Design review of a nanobody against UniProt P30636

Target sequence: MSKKLKPFEILEDSCASVCIWLNGEPTAISNRAENLWNKAKYRVATDGAVNEILKRKSFVEWPHIICGDFDSINKQIDTKNAKVVHLPDQDYTDLSKSVQWCLEQKTLTSWEFENIVVLGGLNGRFDHTMSTLSSLIRFVDSQTPVIVLDSRNLVLAVPTGDSNLDVNLEMTTKMCGIIPIVQKETIVSSIGLKYEMENLALEFGKLISTSNEVTTSQVFLKSSSSLIFSIELENWVYKLDSL

Starting nanobody (VHH): EVQLVESGGGLVQPGRSLTLSCAASGFTFSSYYYGWYRQAPGKQRELVAAIYESGKLYADSVKGRFTISRDNAKNSIYLQMNSLRPEDTALYYCARYTEGEWTSSGFDYWGQGTQVTVSS

Here is the predicted structure of the unmutated complex.
């Protein structure tokens, strides 16, 4: 049975999402990201993100939840009306703990949402970016999709087996990558890409698919291991500035 | 010395077929990825198809019409081109690929090219 992936739903006004704001660099947060944050049904900030949210207080809504370990943060953080959630486990990343906590709210508090959107996970320290990709793979089989987004990129994990990926062609430059980040040979077949694969062996350190291009709004992927799929978002404000 | 020599190009009518061949010499043939590229007048060179072991890759513009294959015993790579169209008119190059990305400088040797012209 083919798994249906609809990552562009997070950009639709009718989509109920949890938005997680990680500690990110200012350049990672665009107007699109601010709009996603403000319209999110549940807004979750890690303790490291609170200062950036304060700097943007005229443009972004206050979080519903502020979470983190808090043992290393002084008491000067004004949480206002946000619920404070202590996630002290030192064996997991802030992203993994935040995602897991959100997923648990579907059963524990009857939260209803269709997606988890993550802001701030693709810039700053490069090892944090690698940790973000690791977390995406960790949650690849979750019933609730996890999607990471910055000003130019939409990134998600694609599970083993057959997947159909819905692409909103008007919101993307169509440039995409299919990255075999799992540490083994990954056999891929595809339909709906400029360079289509037929049982092609991909492997990190040997062959990866970058500078590929979606050609249809329905992309089929068959994979022997989990993959990272990235696609570049259209930014016509950026195009106007380059004139 | 490393050599890749393309052959099999020519003038054909739309809807007909051609087979391109690439003979490799001067290195251990089985160790590499191979690709066919084409360049039409005034256009950038573009990847058409690639092969590694039994795995294949095709540009969407040729999938279903073109088939890449290899024969390790003859140190040769082939491109079977069926249902040719005028837009397939180009100089076709065989290339050897070592590592990296197929859209980058990962190919380290190229042939001289063979011309394919599709016109009525």
């Amino acid at each position: 049975m083919s798994k249906k992936l609809k990552p562009f739903e997070i950009l639709e006004d009718s989509c109920a999402s949890v938005c997680i704001w990680l500690n990110g660099e200012p350049t990672a947060i665009s107007n699109r990201a601010e709009n996603l944050w403000n319209k999110a049904k549940y807004r979750v900030a890690t303790d490291g993100a609170v200062n950036e949210i304060l700097k943007r207080k005229s443009f972004v809504e206050w979080p519903h939840i502020i979470c983190g370990d808090f043992d290393s943060i002084n008491k000067q953080i004004d949480t206002k009306n946000a619920k404070v959630v202590h996630l002290p486990d030192q064996d997991y990343t802030d992203l993994s703990k935040s995602v897991q906590w959100c997923l648990e709210q579907k059963t524990l508090t009857s939260w209803e949402f269709e997606n988890i959107v993550v802001l701030g996970g693709l810039n700053g320290r490069f090892d944090h970016t690698m940790s973000t990709l690791s977390s995406l793979i960790r949650f690849v089989d979750s019933q609730t999709p996890v999607i990471v987004l910055d000003s130019r990129n939409l990134v998600l994990a694609v599970p083993t087996g057959d997947s159909n990926l819905d692409v909103n062609l008007e919101m993307t430059t169509k440039m995409c990558g299919i990255i075999p980040i799992v540490q083994k040979e990954t056999i891929v077949s595809s339909i709906g890409l400029k360079y289509e694969m037929e049982n092609l062996a991909l492997e990190f350190g040997k062959l990866i698919s970058t500078s590929n291009e979606v050609t249809t709004s329905q992309v089929f992927l068959k994979s022997s291991s989990s993959l990272i799929f990235s696609i570049e978002l259209e930014n016509w404000v950026y195009k106007l500035d380059s004139l | 010395e490393v050599q890749l020599v393309e052959s099999g190009g020519g003038l054909v009518q739309p809807g007909r077929s051609l087979t391109l061949s690439c003979a490799a010499s001067g290195f251990t043939f089985s160790s590499y990825y191979y690709g066919w590229y084409r360049q039409a007048p005034g256009k950038q060179r573009e990847l058409v198809a690639a092969i590694y072991e039994s795995g294949k890759l095709y540009a969407d513009s040729v999938k279903g019409r073109f088939t890449i294959s290899r024969d390790n015993a003859k140190n040769s790579i082939y491109l079977q081109m069926n249902s040719l169209r005028p837009e397939d008119t180009a100089l076709y190059y065989c290339a050897r690929y070592t590592e990296g990305e197929w859209t980058s400088s990962g190919f380290d040797y190229w042939g001289q090219g063979t011309q394919v012209t599709v016109s009525s």

The site is a group of target strands and adjoining loops. In the starting model, binder K56, Y58 and D60 form backbone hydrogen bonds with target E198, E196 and K194, much as one strand pairs with another. Binder L47, L57 and A59 gather around target Y195, binder Y33 and Y97 rest against target L207, and framework K63 forms salt bridges with target E196 and E198.

Residues are numbered sequentially along each chain, not by an antibody scheme, and all mutations are in the binder. The structures and binding effects described here are computed, and nothing has been measured. Each step is compared with the parent, the best design up to that point.

Step 1. G55L+E101Y+T103H scores far below the starting design. In the parent, CDR2 G55 grazes target E198, N199 and L200, while in CDR3, E101 brushes target I208 and T103 brushes target T210 and S211. The mutant cannot be placed reliably, so its contacts are unknown. Larger side chains may crowd the interface, but the loss cannot be assigned to any one of them.

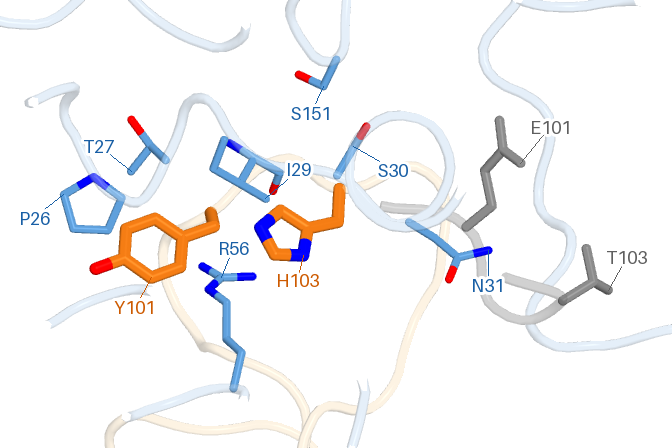
T103H and E101Y near target P26, T27, I29, S30 and N31, with the parent overlaid on the new pose, old side chains in gray, new ones in orange and target residues in blue. These views use one predicted model apiece and draw its polar contacts as dashes; a bond that most other predictions lack is treated as absent in the text.

Step 2. Y52T+E101S underperforms in silico. CDR2 Y52 has no stable contact in the parent, whereas T52 lies against target L200. S101 replaces a glancing contact at target I208 with hydrogen bonds to target T210, including its backbone. Binder K63, however, loses its salt bridge to target E196. That may outweigh the new contacts, and the starting design remains the parent.

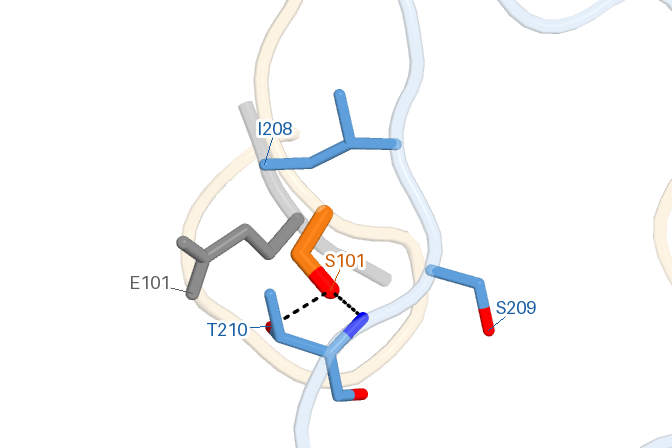
E101S beside target I208, S209 and T210.

Step 3. K63R+E99S+E101S scores level with the parent and is not kept. R63 retains the salt bridge to target E196 but gives up the one to E198. In CDR3, S99 comes just within reach of target K206, S101 hydrogen-bonds to target T210, and W102 and T103 settle against target L200 and Y195, respectively. The added loop contacts may simply offset the lost charge pair.

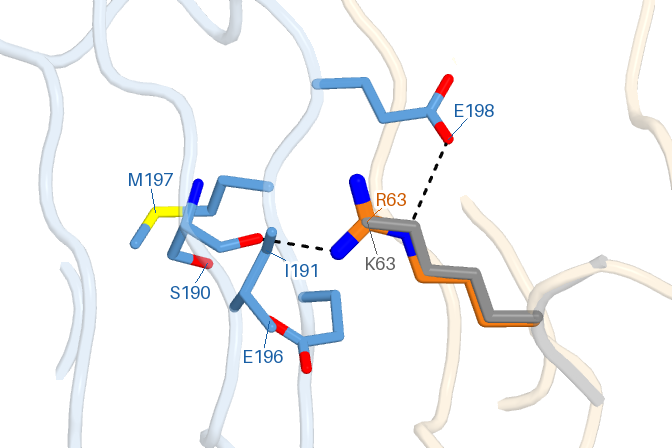
K63R with target S190, I191, E196, M197 and E198.

Step 4. S54K+K63R+E99T+E101S is predicted to improve binding and becomes the parent. Where CDR2 S54 has no lasting contact, the longer, positive K54 forms a salt bridge with target E185, lies against target A201 and makes a backbone hydrogen bond with it. R63 exchanges the lysine's salt bridges for a hydrogen bond to the backbone of target S190, while T99 and S101 hold no contact. Binder Y52 now meets target L200 and L207, and W102 meets L200 too, although Y58 and A59 lose their packing. Since step 3 is similar apart from S54K, that lysine is the likeliest source of the gain, but position 99 also differs.

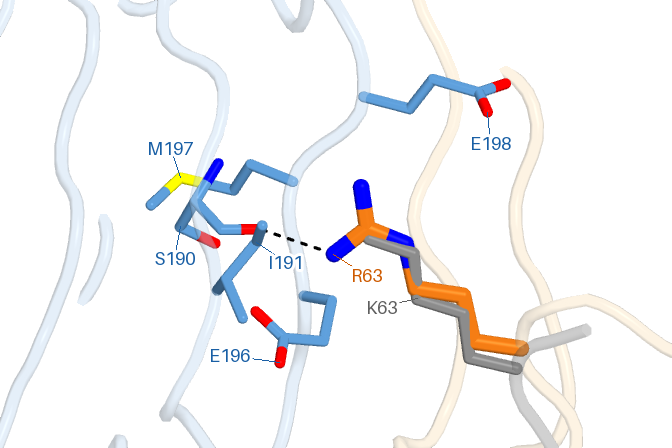
K63R among target S190, I191 and E196 to E198.

Step 5. K54R+R63K+T103S+S104P+G106E gives a slight predicted gain and is carried forward. R54 preserves the links to target E185 and A201 and also reaches target I187. K63 stays against target E196 but drops the bond to S190. S103 loses the threonine's faint contacts, and positions 104 and 106 are unengaged before and after. The contacts do not single out a cause for so small a change.

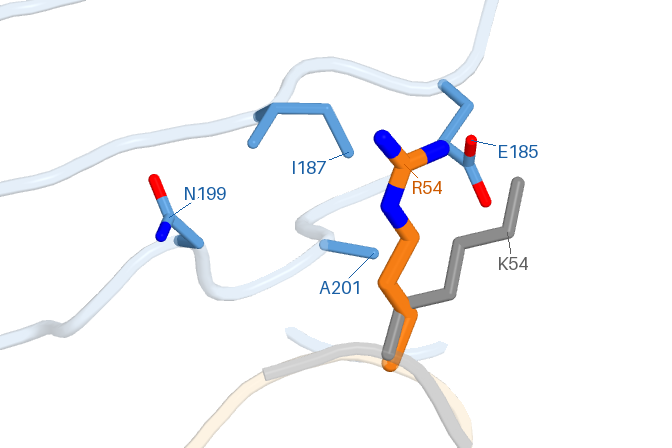
K54R with target E185, I187, N199 and A201.

Step 6. R54K+K56R+K63R leaves predicted binding about the same, so the parent stands. K54 gives up target I187 but keeps E185 and A201, and R63 rests on target E196 as the lysine does. R56 retains the hydrogen bond with target E198, which joins two backbones and so need not depend on the side chain. Binder G100 adds a backbone bond with target K206, with no evident benefit.

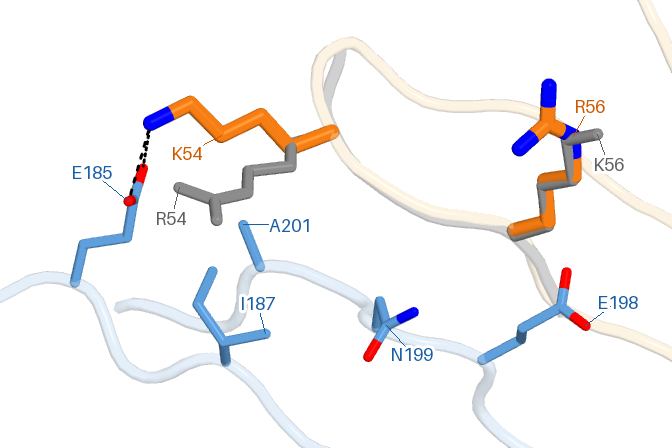
R54K and K56R with target E185, I187, E198, N199 and A201.

Step 7. L57E produces a large predicted loss. The parent's L57 nestles against target Y195 and M197, between binder residues 56 and 58, which pair with the target backbone. With glutamate there, no dependable pose emerges. This single mutation isolates the position: it probably removes hydrophobic packing and forces a negative charge into a nonpolar patch on an already acidic strand.

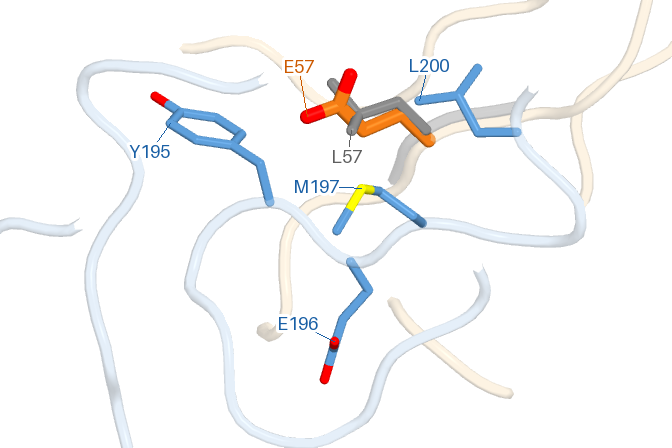
L57E with target Y195, E196, M197 and L200.

Step 8. With R54K+E106G, the design scores on a par with the parent and is set aside. Lysine again holds target E185 and A201, which suggests that arginine's extra reach to I187 matters little. Position 106 has no stable contact in either form. New hydrogen bonds appear from binder G100 to target L207 and from binder W102 to target I208 and S209, but they bring no net advantage.

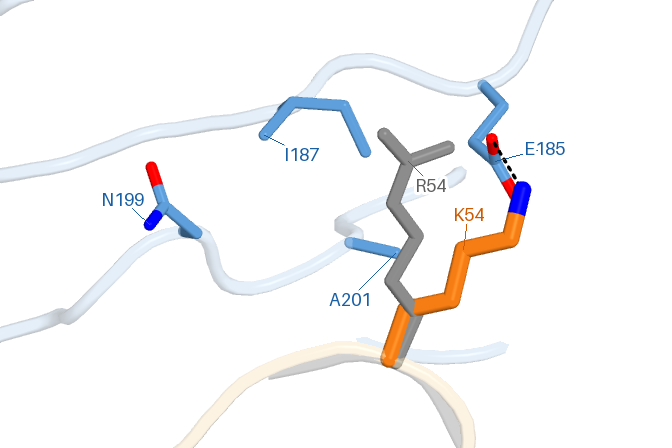
R54K beside target E185, I187, N199 and A201.

Step 9. K63R+S103V+P104S probably underperforms the parent in silico and is not adopted. R63 adds a salt bridge with target E196 and a hydrogen bond to the backbone of target S190, and binder Y58 regains its packing against target E198. Positions 103 and 104 make no persistent contact before or after. The contacts look favorable and do not explain the apparent loss.

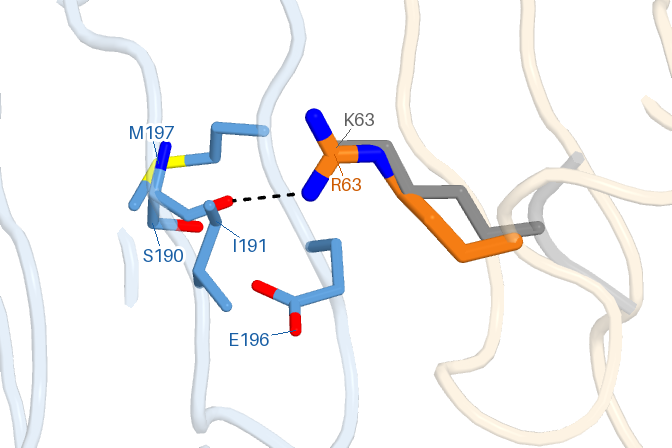
K63R with target S190, I191, E196 and M197.

Step 10. R54K+K63R+S103V outperforms the parent in silico and replaces it. K54 maintains the interactions with target E185 and A201, R63 leans on target I191 as well as E196, and V103, like the serine, has no regular partner. Each mutation has already appeared in a step without a gain, so the benefit seems to depend on the combination. The modest contact changes offer little further explanation.

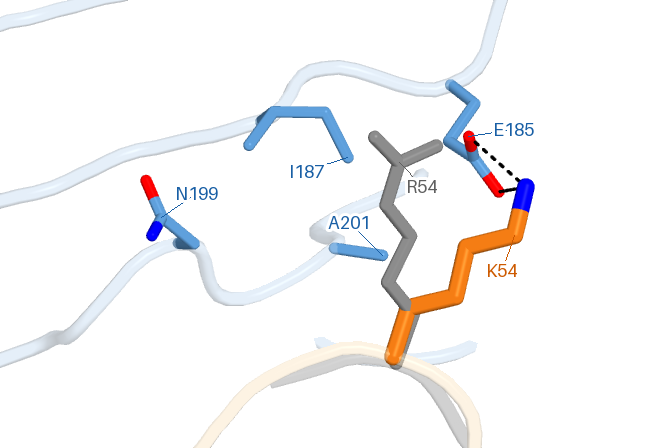
R54K shown with target E185, I187, N199 and A201.

Step 11. Y33A+P104S+E106G is predicted to impair binding severely. Neither CDR1 Y33 nor E106 has a stable target contact in this parent, and position 104 only trades a light touch on target Y195 for one on T210. The larger changes are in CDR2: K54 loses its salt bridge to target E185, binder E53 comes close to that like charge, and Y52 slips from target L200 to A201. Y33 may support the loop arrangement from within the binder, although this step does not isolate it.

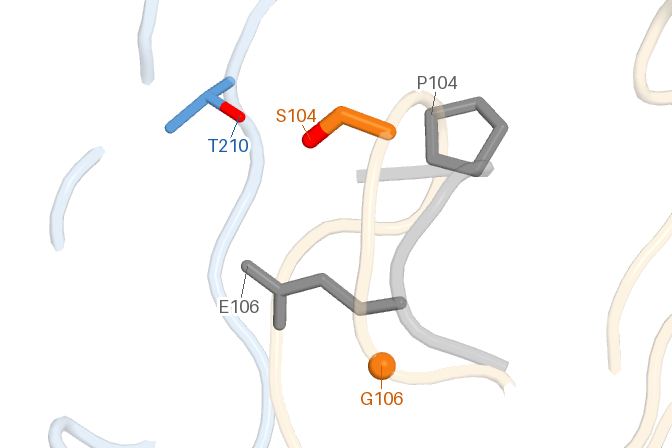
P104S and E106G with target T210, the parent overlaid on the new pose.

Step 12. Y52W+P104S+E106G scores below the parent. W52 covers target L200 and L207 just as tyrosine does, but binder W102 loses its own contact with L207. S104 gives up the proline's slight contact with target Y195, and position 106 stays free. The bulkier ring may displace W102, though the two CDR3 mutations could also shift the loop. They also occur in step 11, whose larger loss therefore points further toward Y33A.

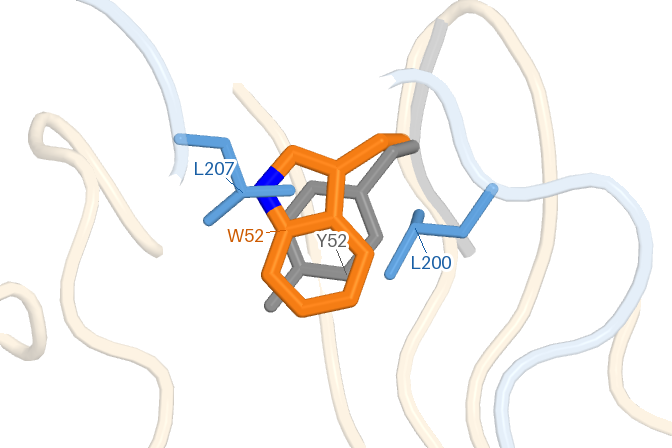
Y52W with target L200 and L207.

Step 13. T99S+S105E makes no appreciable difference to predicted binding, and the parent is retained. Neither CDR3 position engages the target before or after, which may be why a smaller side chain and an added charge are tolerated. Binder W102 picks up contacts with target M197 and I208, but these do not translate into a gain.

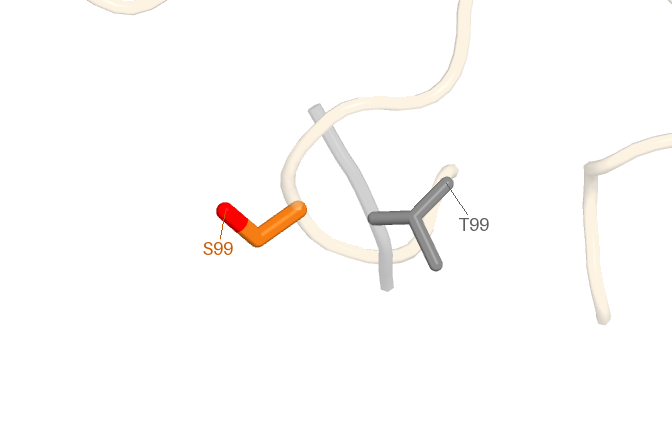
T99S, with no target residue near enough to be drawn.

Step 14. V103T+P104D+E106G brings a predicted loss. T103 gains packing against target Y195, while D104 loses the proline's marginal contact with that ring and position 106 remains unengaged. Binder S101 adds a hydrogen bond to target T210, but L57 parts from target M197. A more polar, more flexible CDR3 may suit this surface less well, although the contacts leave the cause open.

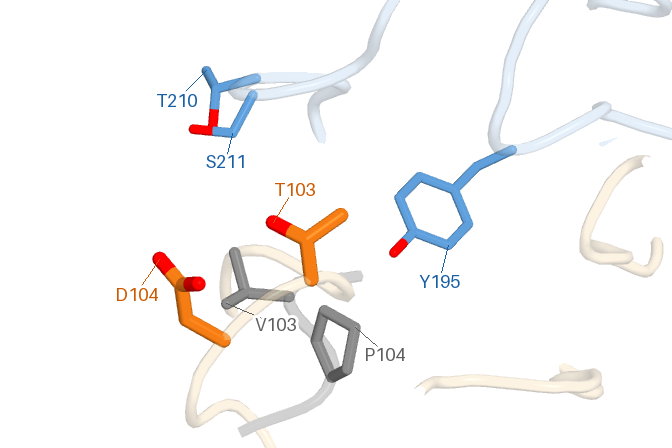
V103T and P104D with target Y195, T210 and S211.

Step 15. A59V+P104S+S105E scores slightly above the parent and takes its place. V59, in CDR2, skims target Y195 as well as K194, while S104 and E105 have no settled contact. Binder V103 now presses against target Y195 and W102 against target M197, which L57 no longer contacts. Better nonpolar coverage around Y195 is a plausible reason. P104S appears here and in several unsuccessful steps, so the proline is evidently not essential.

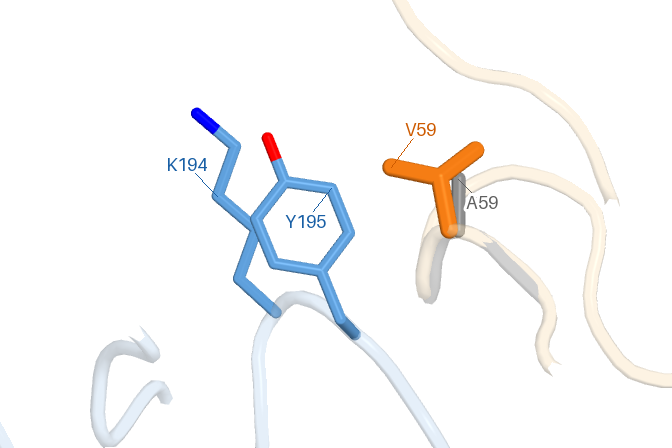
A59V beside target K194 and Y195.

Step 16. G100Y+V103L yields a slight predicted gain and becomes the parent. G100 only grazes target K206 and L207, whereas Y100 lies against K206, whose long aliphatic stem can suit an aromatic ring. L103 keeps the contact with target Y195 using a longer hydrophobic side chain. Binder L57 recovers target M197, and W102 extends to target T210. Fuller packing probably helps, but the two mutations cannot be judged separately.

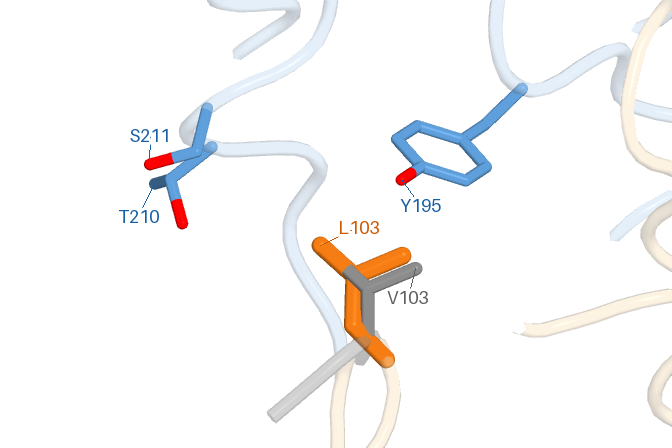
V103L with target Y195, T210 and S211.

Step 17. W102Y underperforms in silico and is not kept. The tryptophan spans target M197 and L207 through T210 and hydrogen-bonds to the T210 backbone. Tyrosine instead contacts target Y195 and S209, with hydrogen bonds to S209 and N212. Binder Y100 gains target L207, while L57 loses target M197. The loss belongs to this one mutation, and it suggests that new polar bonds cannot replace the broad packing of the indole ring.

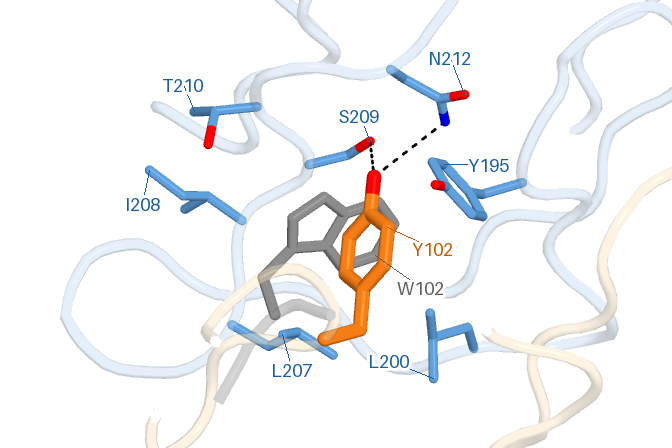
W102Y with target Y195, L200, L207 to T210 and N212.

The best design overall comes from step 16 and differs from the start by S54K+A59V+K63R+E99T+G100Y+E101S+T103L+S105E+G106E. It scores far above the starting design, and its interface is predicted with confidence.

Final sequence: EVQLVESGGGLVQPGRSLTLSCAASGFTFSSYYYGWYRQAPGKQRELVAAIYEKGKLYVDSVRGRFTISRDNAKNSIYLQMNSLRPEDTALYYCARYTTYSWLSEEFDYWGQGTQVTVSS

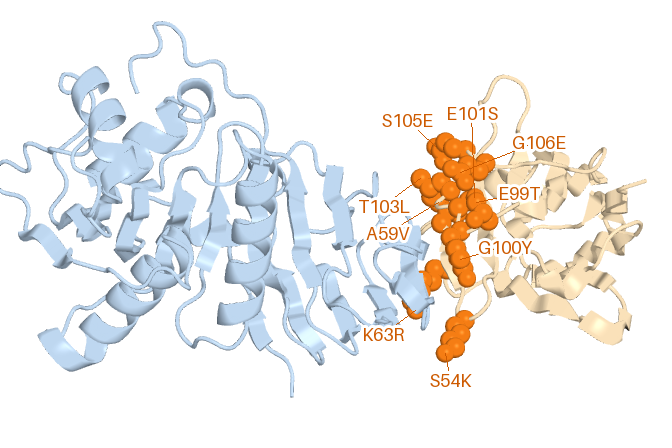
The whole final complex, with the target in pale blue, the binder in pale orange and the side chains that differ from the start as orange spheres.

The predictions favor a binder that pairs its backbone at positions 56, 58 and 60 with target E198, E196 and K194, then covers the neighboring hydrophobic surface. The clearest side-chain preferences are leucine at 57, against target Y195 and M197, and tryptophan at 102, across target M197 and L207 to T210. Around them, binder Y52 covers target L200 and L207, L47 and L103 meet target Y195, and Y100 lies against target K206, though their individual contributions are not isolated. A positive residue at 54 suits target E185, and either lysine or arginine serves there, as at position 63 beside target E196.

The predictions argue against a negative charge at 57 and against shrinking W102 to tyrosine. With less certainty, because the mutations come in groups, they also disfavor alanine at 33, threonine or tryptophan at 52, and enlarging 55, 101 and 103 together. Positions 99 and 105 appear tolerant. Extra hydrogen bonds repeatedly fail to bring a predicted gain, and the favored designs keep their nonpolar packing and the salt bridge to target E185 together.